Student: The target is the ATP-dependent Clp protease adapter protein ClpS from Oscillatoriales: MSVETLEKRSTVRKLAPRYRVLLHNDEFNSMEYVVQTLMQTIPSLTQPQAVSIMMEAHTNGIALVIICAQEHAEFYCETLKNHGLTSTIEPDE

The starting nanobody, numbered sequentially along its chain, is: QVQLQESGGGLVQPGGSLRLSCAASGSISGAEAVGWYRQAPGKQREPVAISLSELLTSYAEPVKGRFTISRDNAQNKVYLQMNSLKPEDTAVYYCWLYIKATGTDSWGQGTQVTVSS

A model of the two together, with the target as the first chain:
């Protein structure tokens, strides 16, 4: 068994039903606050990823934050909303 | 409305350096974010460097370690230092900034960078 095999098994876990967590444009909060809140709420996001997500929402009105299992998506969405951001979820289809 | 004008582009050999400058028509001290984008022929415009502060600066993966964004609020300028240039860096480079107080995005007209032997 190799490291390559373990990595492929991690990728296969993505076959479970999943949800998209979305971030909507925010004209109230600062860009820095949005980036910091994304990173604090979703530990797997790197700083460049969080900046990119914030900029996509700014430019296009909406950005994909992460695709994950429904329970995690609901938790992330509620946490983002509790911090004053506008977030929704939808099935990954 | 702040107007932006880029300069410092040109033809350079691979491995060379260029410093792009972006002159603003007004104060940039209120800019929440400044950045550089580029657009190569046949491709979509893409972010190259985005800075909200020194601690919140993001670079596109292909330019990380080679390019450095900076700003001079006193002179109302934004810079992009481009080192170790490669042919794939060939593009039109655009300066951008966002002022939250007015909700205004401002874009320059672009400066051509060509990296070729």

Tutor: All the structures and binding effects discussed here are predicted by computation, not measured in a laboratory.

Student: Should tyrosine 98 to alanine with lysine 100 to arginine go into the nanobody's affinity-maturation round?

Tutor: No; the pair is predicted to undermine binding, so the parent sequence stays. Ala98 still touches target Met31 but no longer reaches His58. Lys100 hydrogen-bonds to the target backbone at Glu27, Phe28 and Asn29, whereas arginine only rests against Ser30. Either loss could matter.

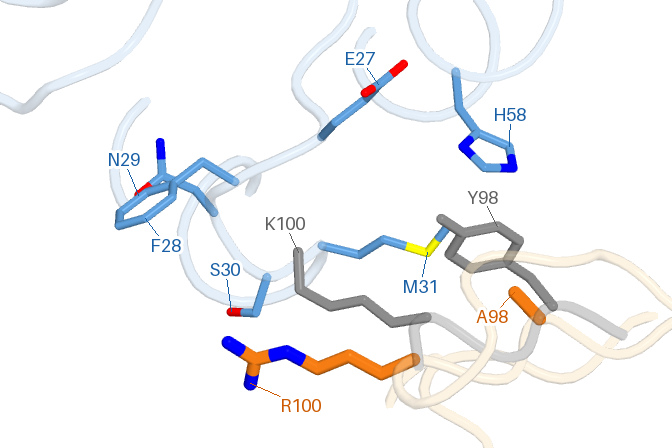
Tyrosine 98 to alanine and lysine 100 to arginine, with old side chains gray, new ones orange, and target Glu27 to Met31 and His58 blue. The close-ups each come from a single predicted structure, whose polar contacts are dashed; the discussion ignores those that don't recur across predictions.

Student: Does serine 58 to threonine with lysine 100 to glutamine make the binder stick better?

Tutor: No, predicted binding stays roughly where it was, and neither is kept. Thr58 meets target Pro48 and Val51 as serine does. Gln100 bonds to the backbone of target Phe28 and Asn29 and touches Ser30, suggesting that this loop accepts a neutral hydrogen-bond donor. Binder Leu56 gains target Val35, while binder Leu55 loses its backbone bond to target Gln47.

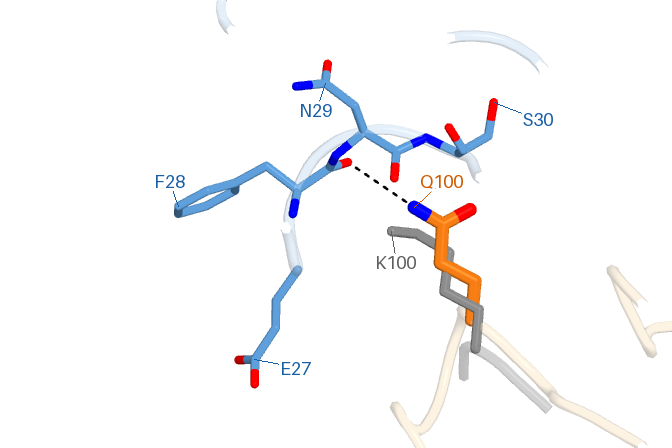
Lysine 100 to glutamine beside target Glu27 to Ser30.

Student: Does tryptophan 96 to valine with tyrosine 98 to asparagine improve binding, or is it a liability?

Tutor: Neither; it is modelled as neutral, and the parent sequence stands. Val96 gives up target Met55, but Asn98 touches both Met31 and Met55, which may compensate. Position 98 also loses target His58, and binder Lys100 loses its bond to target Phe28, so those contacts appear dispensable in this combination.

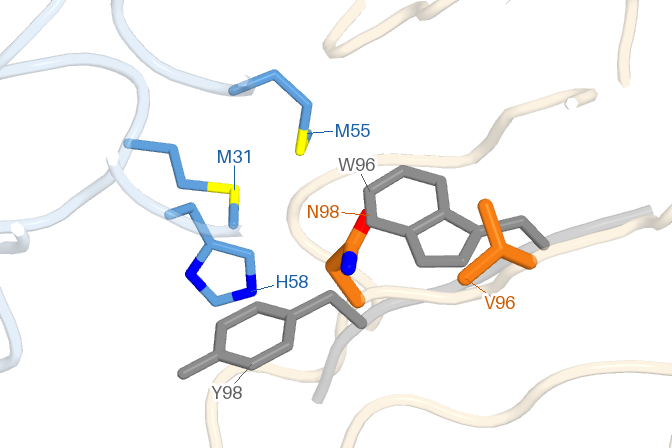
Tryptophan 96 to valine and tyrosine 98 to asparagine, with target Met31, Met55 and His58.

Student: Should glutamate 32 to alanine with lysine 100 to arginine go forward?

Tutor: No; predicted binding falls sharply. In the parent sequence, binder Glu32 lies against target Ser30 and Met31 and bonds to the Met31 backbone, while Lys100 holds the adjoining loop. The variant has no reliable placement on the target, so I cannot say what replaces these contacts or which mutation is responsible.

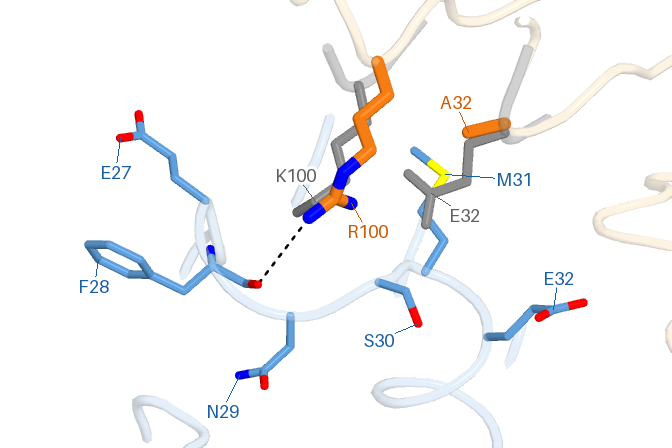
Binder glutamate 32 to alanine and lysine 100 to arginine, with target Glu27 to Glu32.

Student: Does the binder hold on better with isoleucine 50 to lysine and tryptophan 96 to serine?

Tutor: No, computed binding is far worse. Ile50 contacts target Val51 and Met55, but lysine keeps only Met55. Ser96 makes no lasting contact, although binder Ala33 now reaches that methionine. Putting a charge beside this hydrophobic helix face while removing a large ring probably leaves it poorly covered.

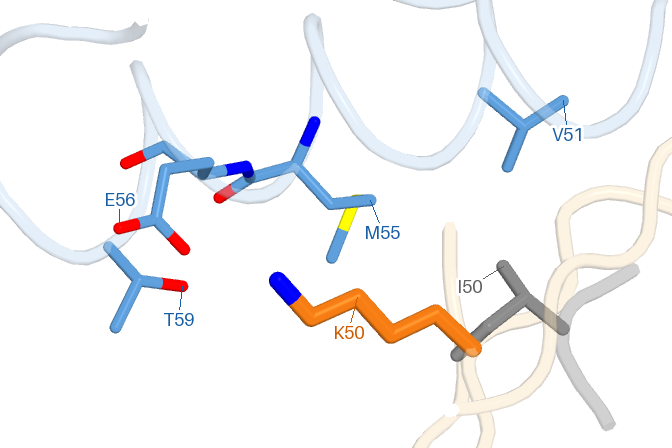
Isoleucine 50 to lysine near target Val51, Met55, Glu56 and Thr59.

Student: Is leucine 52 to phenylalanine with tyrosine 98 to glutamine an improvement or a liability?

Tutor: It is a serious predicted liability. Leu52 normally fits among target Met31, Glu32 and Met54, and Tyr98 also leans on Met31. A rigid phenyl ring might crowd that space, but the variant's binding geometry is too uncertain to show this or to separate the mutations.

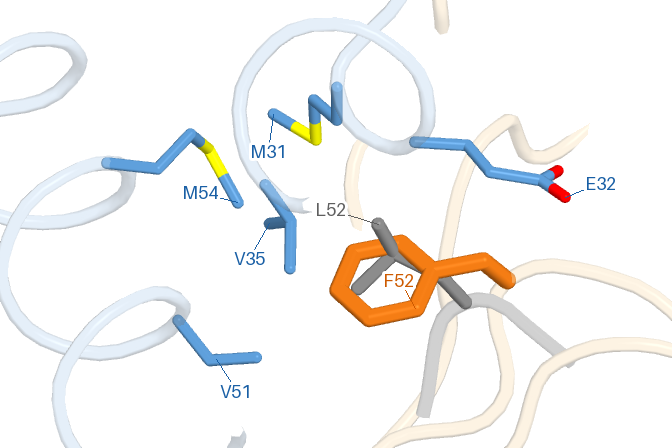
Leucine 52 to phenylalanine among target Met31, Glu32, Val35, Val51 and Met54.

Student: Do threonine 57 to serine and lysine 100 to isoleucine belong in the maturation round?

Tutor: No; together they are expected to weaken binding greatly. Ser57 preserves the backbone bond to target Gln47, though binder Leu55 loses its own. Ile100 only grazes target Asn29 and Ser30. Its hydrocarbon side chain cannot donate hydrogen bonds to the loop's backbone carbonyls, which is a likely source of the damage.

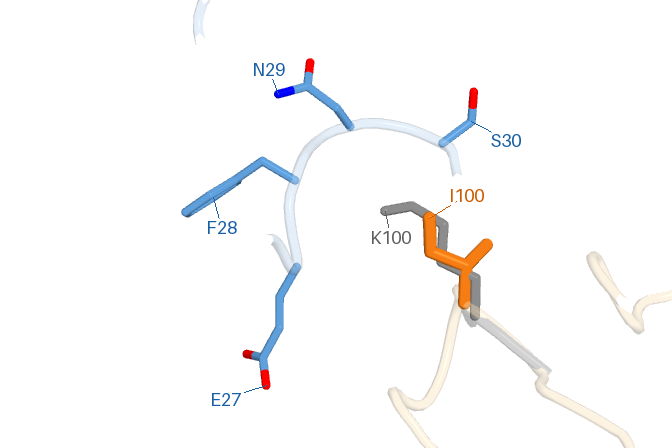
Lysine 100 to isoleucine beside target Glu27 to Ser30.

Student: Does serine 58 to tyrosine with tyrosine 98 to leucine give a tighter grip?

Tutor: No, it makes modelled binding worse. Tyr58 leaves target Pro48 and spreads over Val51, Ser52 and Met55, while Leu98 keeps target Met31 but loses His58. Binder Pro47 gains target Met55, yet binder Ile50, Leu55 and Trp96 lose their respective contacts with target Val51, Gln47 and Met55. The bulky ring may gain its contacts at its neighbours' expense.

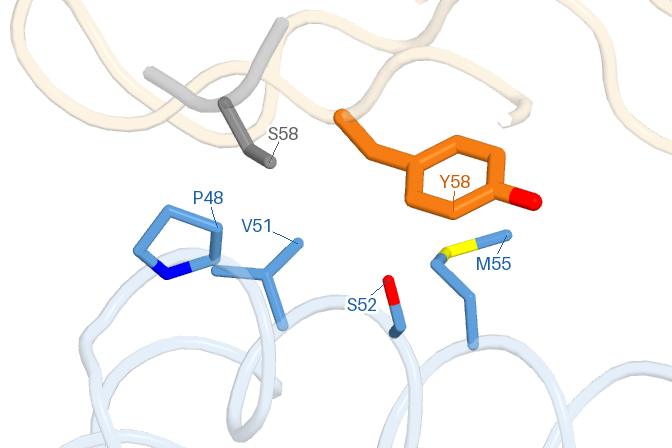
Serine 58 to tyrosine with target Pro48, Val51, Ser52 and Met55.

Student: Does glutamate 32 to glycine with serine 58 to threonine help binding or hurt it?

Tutor: It improves predicted binding, and this variant becomes the parent sequence. Gly32 gives up the contacts with target Ser30 and Met31. Thr58 keeps target Pro48 and trades Val51 for a hydrogen bond to Gln47, while binder Leu55 loses its bond there. Binder Ser53 now bonds to target Glu32, and binder Leu52 and Leu56 both reach target Val35. Thr58 also appears in an earlier neutral pair, so glycine may help the loops settle, but neither mutation is tested alone.

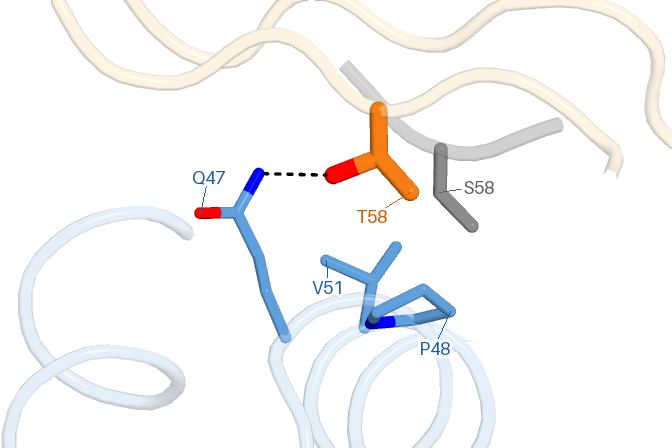
Serine 58 to threonine with target Gln47, Pro48 and Val51.

Student: Should tyrosine 98 to alanine with aspartate 105 to proline be carried forward?

Tutor: No; the computed loss of binding is large. Tyr98 and Asp105 both contact target His58 in the parent sequence, the aspartate through a hydrogen bond. The variant cannot be placed with confidence, but it plausibly strips His58 of both partners, and proline may also distort the binder's CDR3 loop.

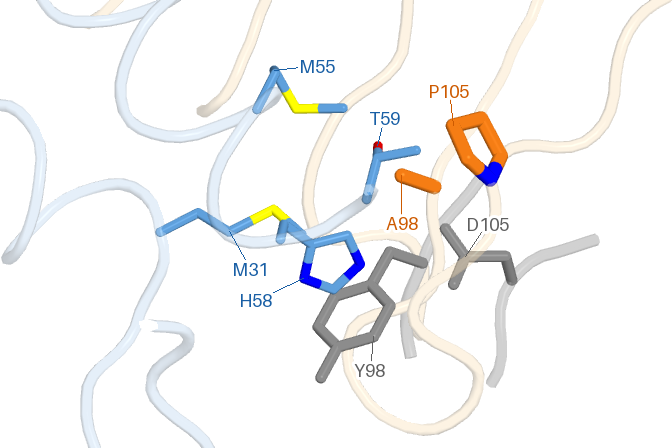
Tyrosine 98 to alanine and aspartate 105 to proline, with target Met31, Met55, His58 and Thr59.

Student: Would alanine 33 to aspartate with lysine 100 to tyrosine make the binder stick better?

Tutor: No, it is predicted to bind far worse. Ala33 just brushes target Met31, while Lys100 in this parent sequence bonds to the backbone of target Phe28 and touches Asn29 and Ser30. A charge beside methionine or a large ring against the loop could each be costly, though no dependable complex emerges to show either.

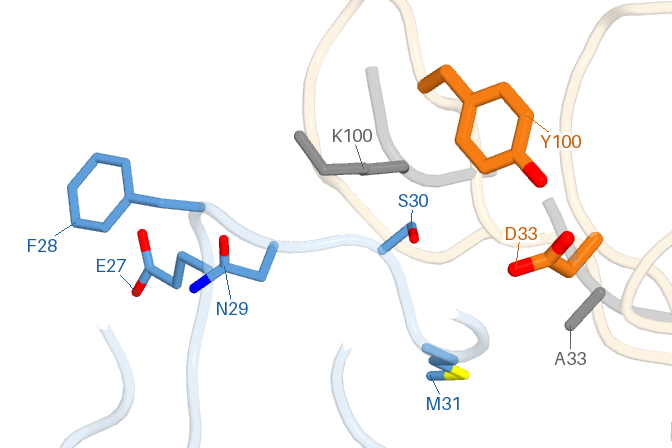
Alanine 33 to aspartate and lysine 100 to tyrosine, with target Glu27 to Met31.

Student: Is lysine 100 to phenylalanine with aspartate 105 to glycine an asset or a liability?

Tutor: It is modelled as a major liability. Phenylalanine cannot reproduce lysine's side-chain bond to target Phe28, and glycine has no side chain to offer target His58. Losing both polar anchors is a reasonable explanation, inferred from the parent sequence because the variant's position is unresolved.

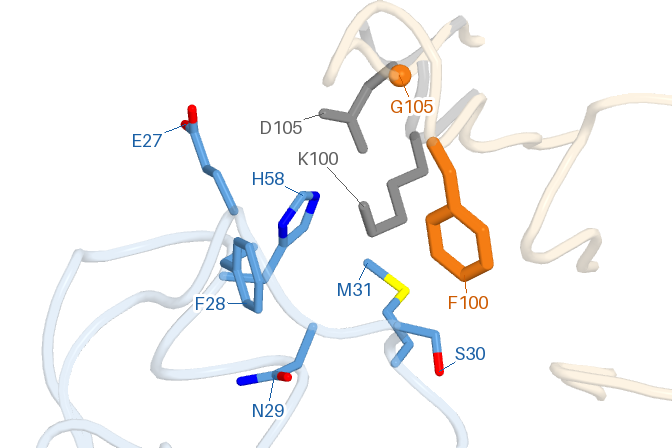
Lysine 100 to phenylalanine and aspartate 105 to glycine, laid onto the parent sequence's pose beside target Glu27 to Met31 and His58.

Student: Should the maturation round include leucine 52 to lysine with leucine 56 to valine?

Tutor: No; expected binding drops steeply. Leu52 sits among target Met31, Glu32, Val35 and Met54, and Leu56 meets target Glu32, Val35 and Gln47. Lysine might seem a good partner for the glutamate, but the surroundings are mostly hydrophobic, and valine has less reach than leucine. Without a trustworthy arrangement for the variant, that reading remains tentative.

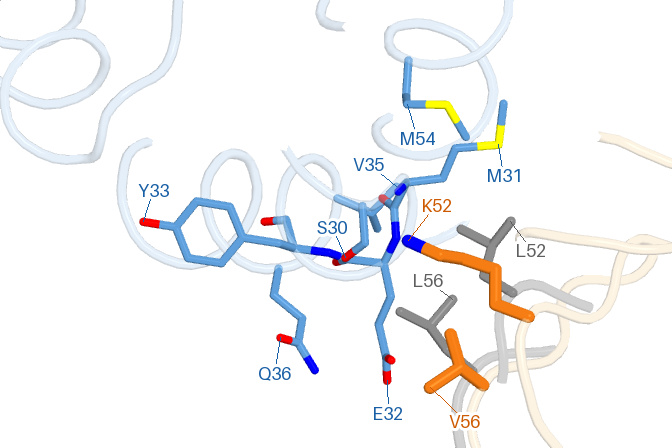
Leucine 52 to lysine and leucine 56 to valine, laid onto the parent sequence's pose near target Met31, Glu32, Val35 and Met54.

Student: Does threonine 58 to aspartate with threonine 102 to arginine strengthen binding?

Tutor: No, predicted binding is about the same, so the parent sequence is retained. Asp58 still bonds to target Gln47 and touches Val51 instead of Pro48, while binder Ile50 loses Val51. Position 102 has no persistent contact with either side chain. Preserving the hydrogen bond and placing the arginine outside the interface may explain the tolerance.

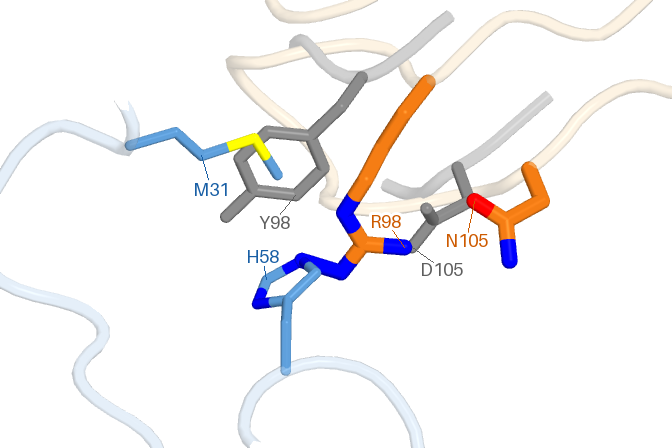
Tyrosine 98 to arginine and aspartate 105 to asparagine, with target Met31 and His58.

Student: That pair differs from tyrosine 98 to arginine with aspartate 105 to asparagine, which comes just before it on the same parent sequence. Is that earlier variant an improvement or a liability?

Tutor: It is a large predicted liability. Tyr98 contacts target Met31 and His58, and Asp105 bonds to that histidine. Adding a positive charge while removing a negative one may suit this patch poorly, but the new contacts cannot be read reliably. That contrasts with the charges tolerated at binder positions 58 and 102.

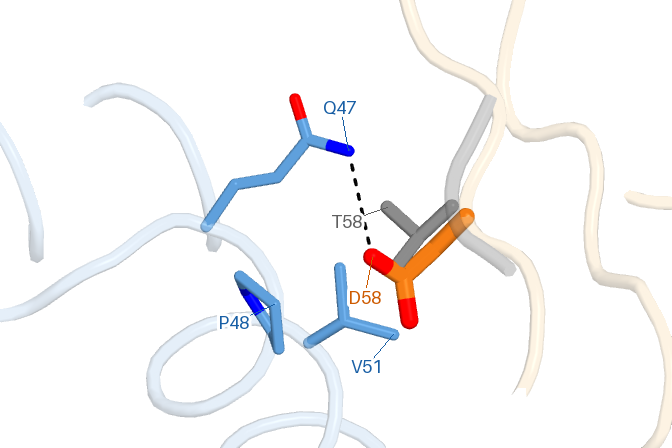
Threonine 58 to aspartate with target Gln47, Pro48 and Val51.

Student: Should threonine 57 to glutamine with tyrosine 98 to aspartate go forward?

Tutor: No; computed binding is much weaker. Thr57 bonds to target Gln47 through its backbone, which glutamine could in principle preserve. Suspicion therefore falls on replacing the ring beside target Met31 and His58 with a short, charged group, although no convincing bound structure is available to confirm it.

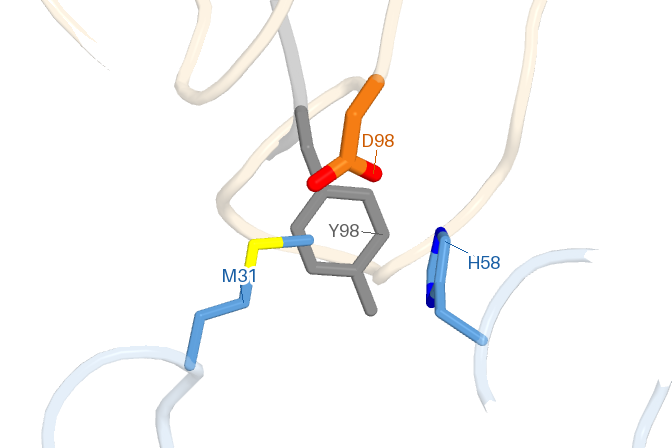
Tyrosine 98 to aspartate with target Met31 and His58.

Student: Does threonine 57 to isoleucine with lysine 100 to glutamine make the binder stick better?

Tutor: Yes, it improves predicted binding, and both mutations are kept. Ile57 retains the backbone bond to target Gln47. Gln100 bonds to the backbone of target Asn29 as well as Phe28 and still touches Ser30, while binder Leu56 loses target Glu32. The added bond may help, but Gln100 also appears in an earlier neutral pair, so Ile57 or the changed parent sequence may contribute.

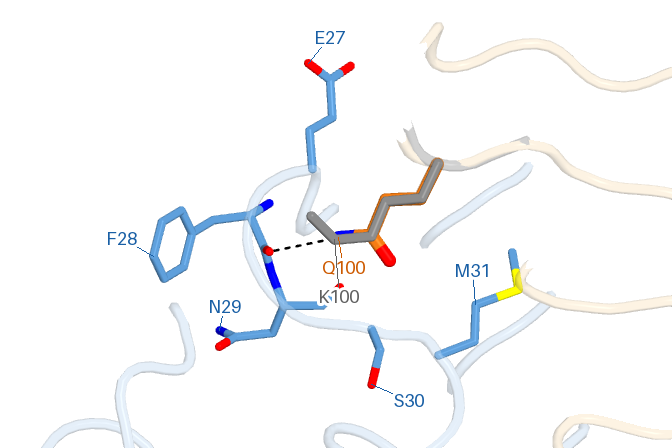
Lysine 100 to glutamine beside target Glu27 to Met31.

Student: Which design is best overall?

Tutor: It combines glutamate 32 to glycine, threonine 57 to isoleucine, serine 58 to threonine and lysine 100 to glutamine. Its interface is confidently modelled, and it is predicted to bind far better than the starting nanobody: QVQLQESGGGLVQPGGSLRLSCAASGSISGAGAVGWYRQAPGKQREPVAISLSELLITYAEPVKGRFTISRDNAQNKVYLQMNSLKPEDTAVYYCWLYIQATGTDSWGQGTQVTVSS

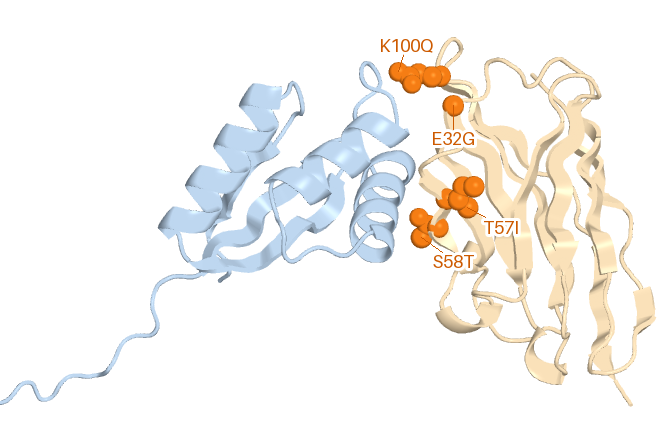
The final complex, with the target pale blue, the binder pale orange and side chains that differ from the start as orange spheres.

Student: What does this target want from a binder?

Tutor: The predictions favor a hydrophobic centre edged with hydrogen bonds. Binder Ile50, Leu52 and Leu56 cover target Met31, Val35, Val51 and Met54, while binder Trp96 and Tyr98 cover target Met31, Met55 and His58. Valine and asparagine together can stand in for those rings, but every other variant changing Tyr98 fares worse.

Around that centre, they favor a flexible donor such as glutamine at binder position 100 for the backbone of target Phe28 and Asn29, Asp105 for target His58, and Ser53 for target Glu32. Target Gln47 is served by the binder's backbone at 57 and a small polar side chain at 58, and binder position 32 can do without its glutamate.

They disfavor variants with lysine at binder position 50 or 52, aromatic bulk at 52 or 58, charge at 33 or 98, arginine or hydrophobic side chains at 100, or a replacement for Asp105. Since every mutation comes paired with another, each single-position preference is an inference.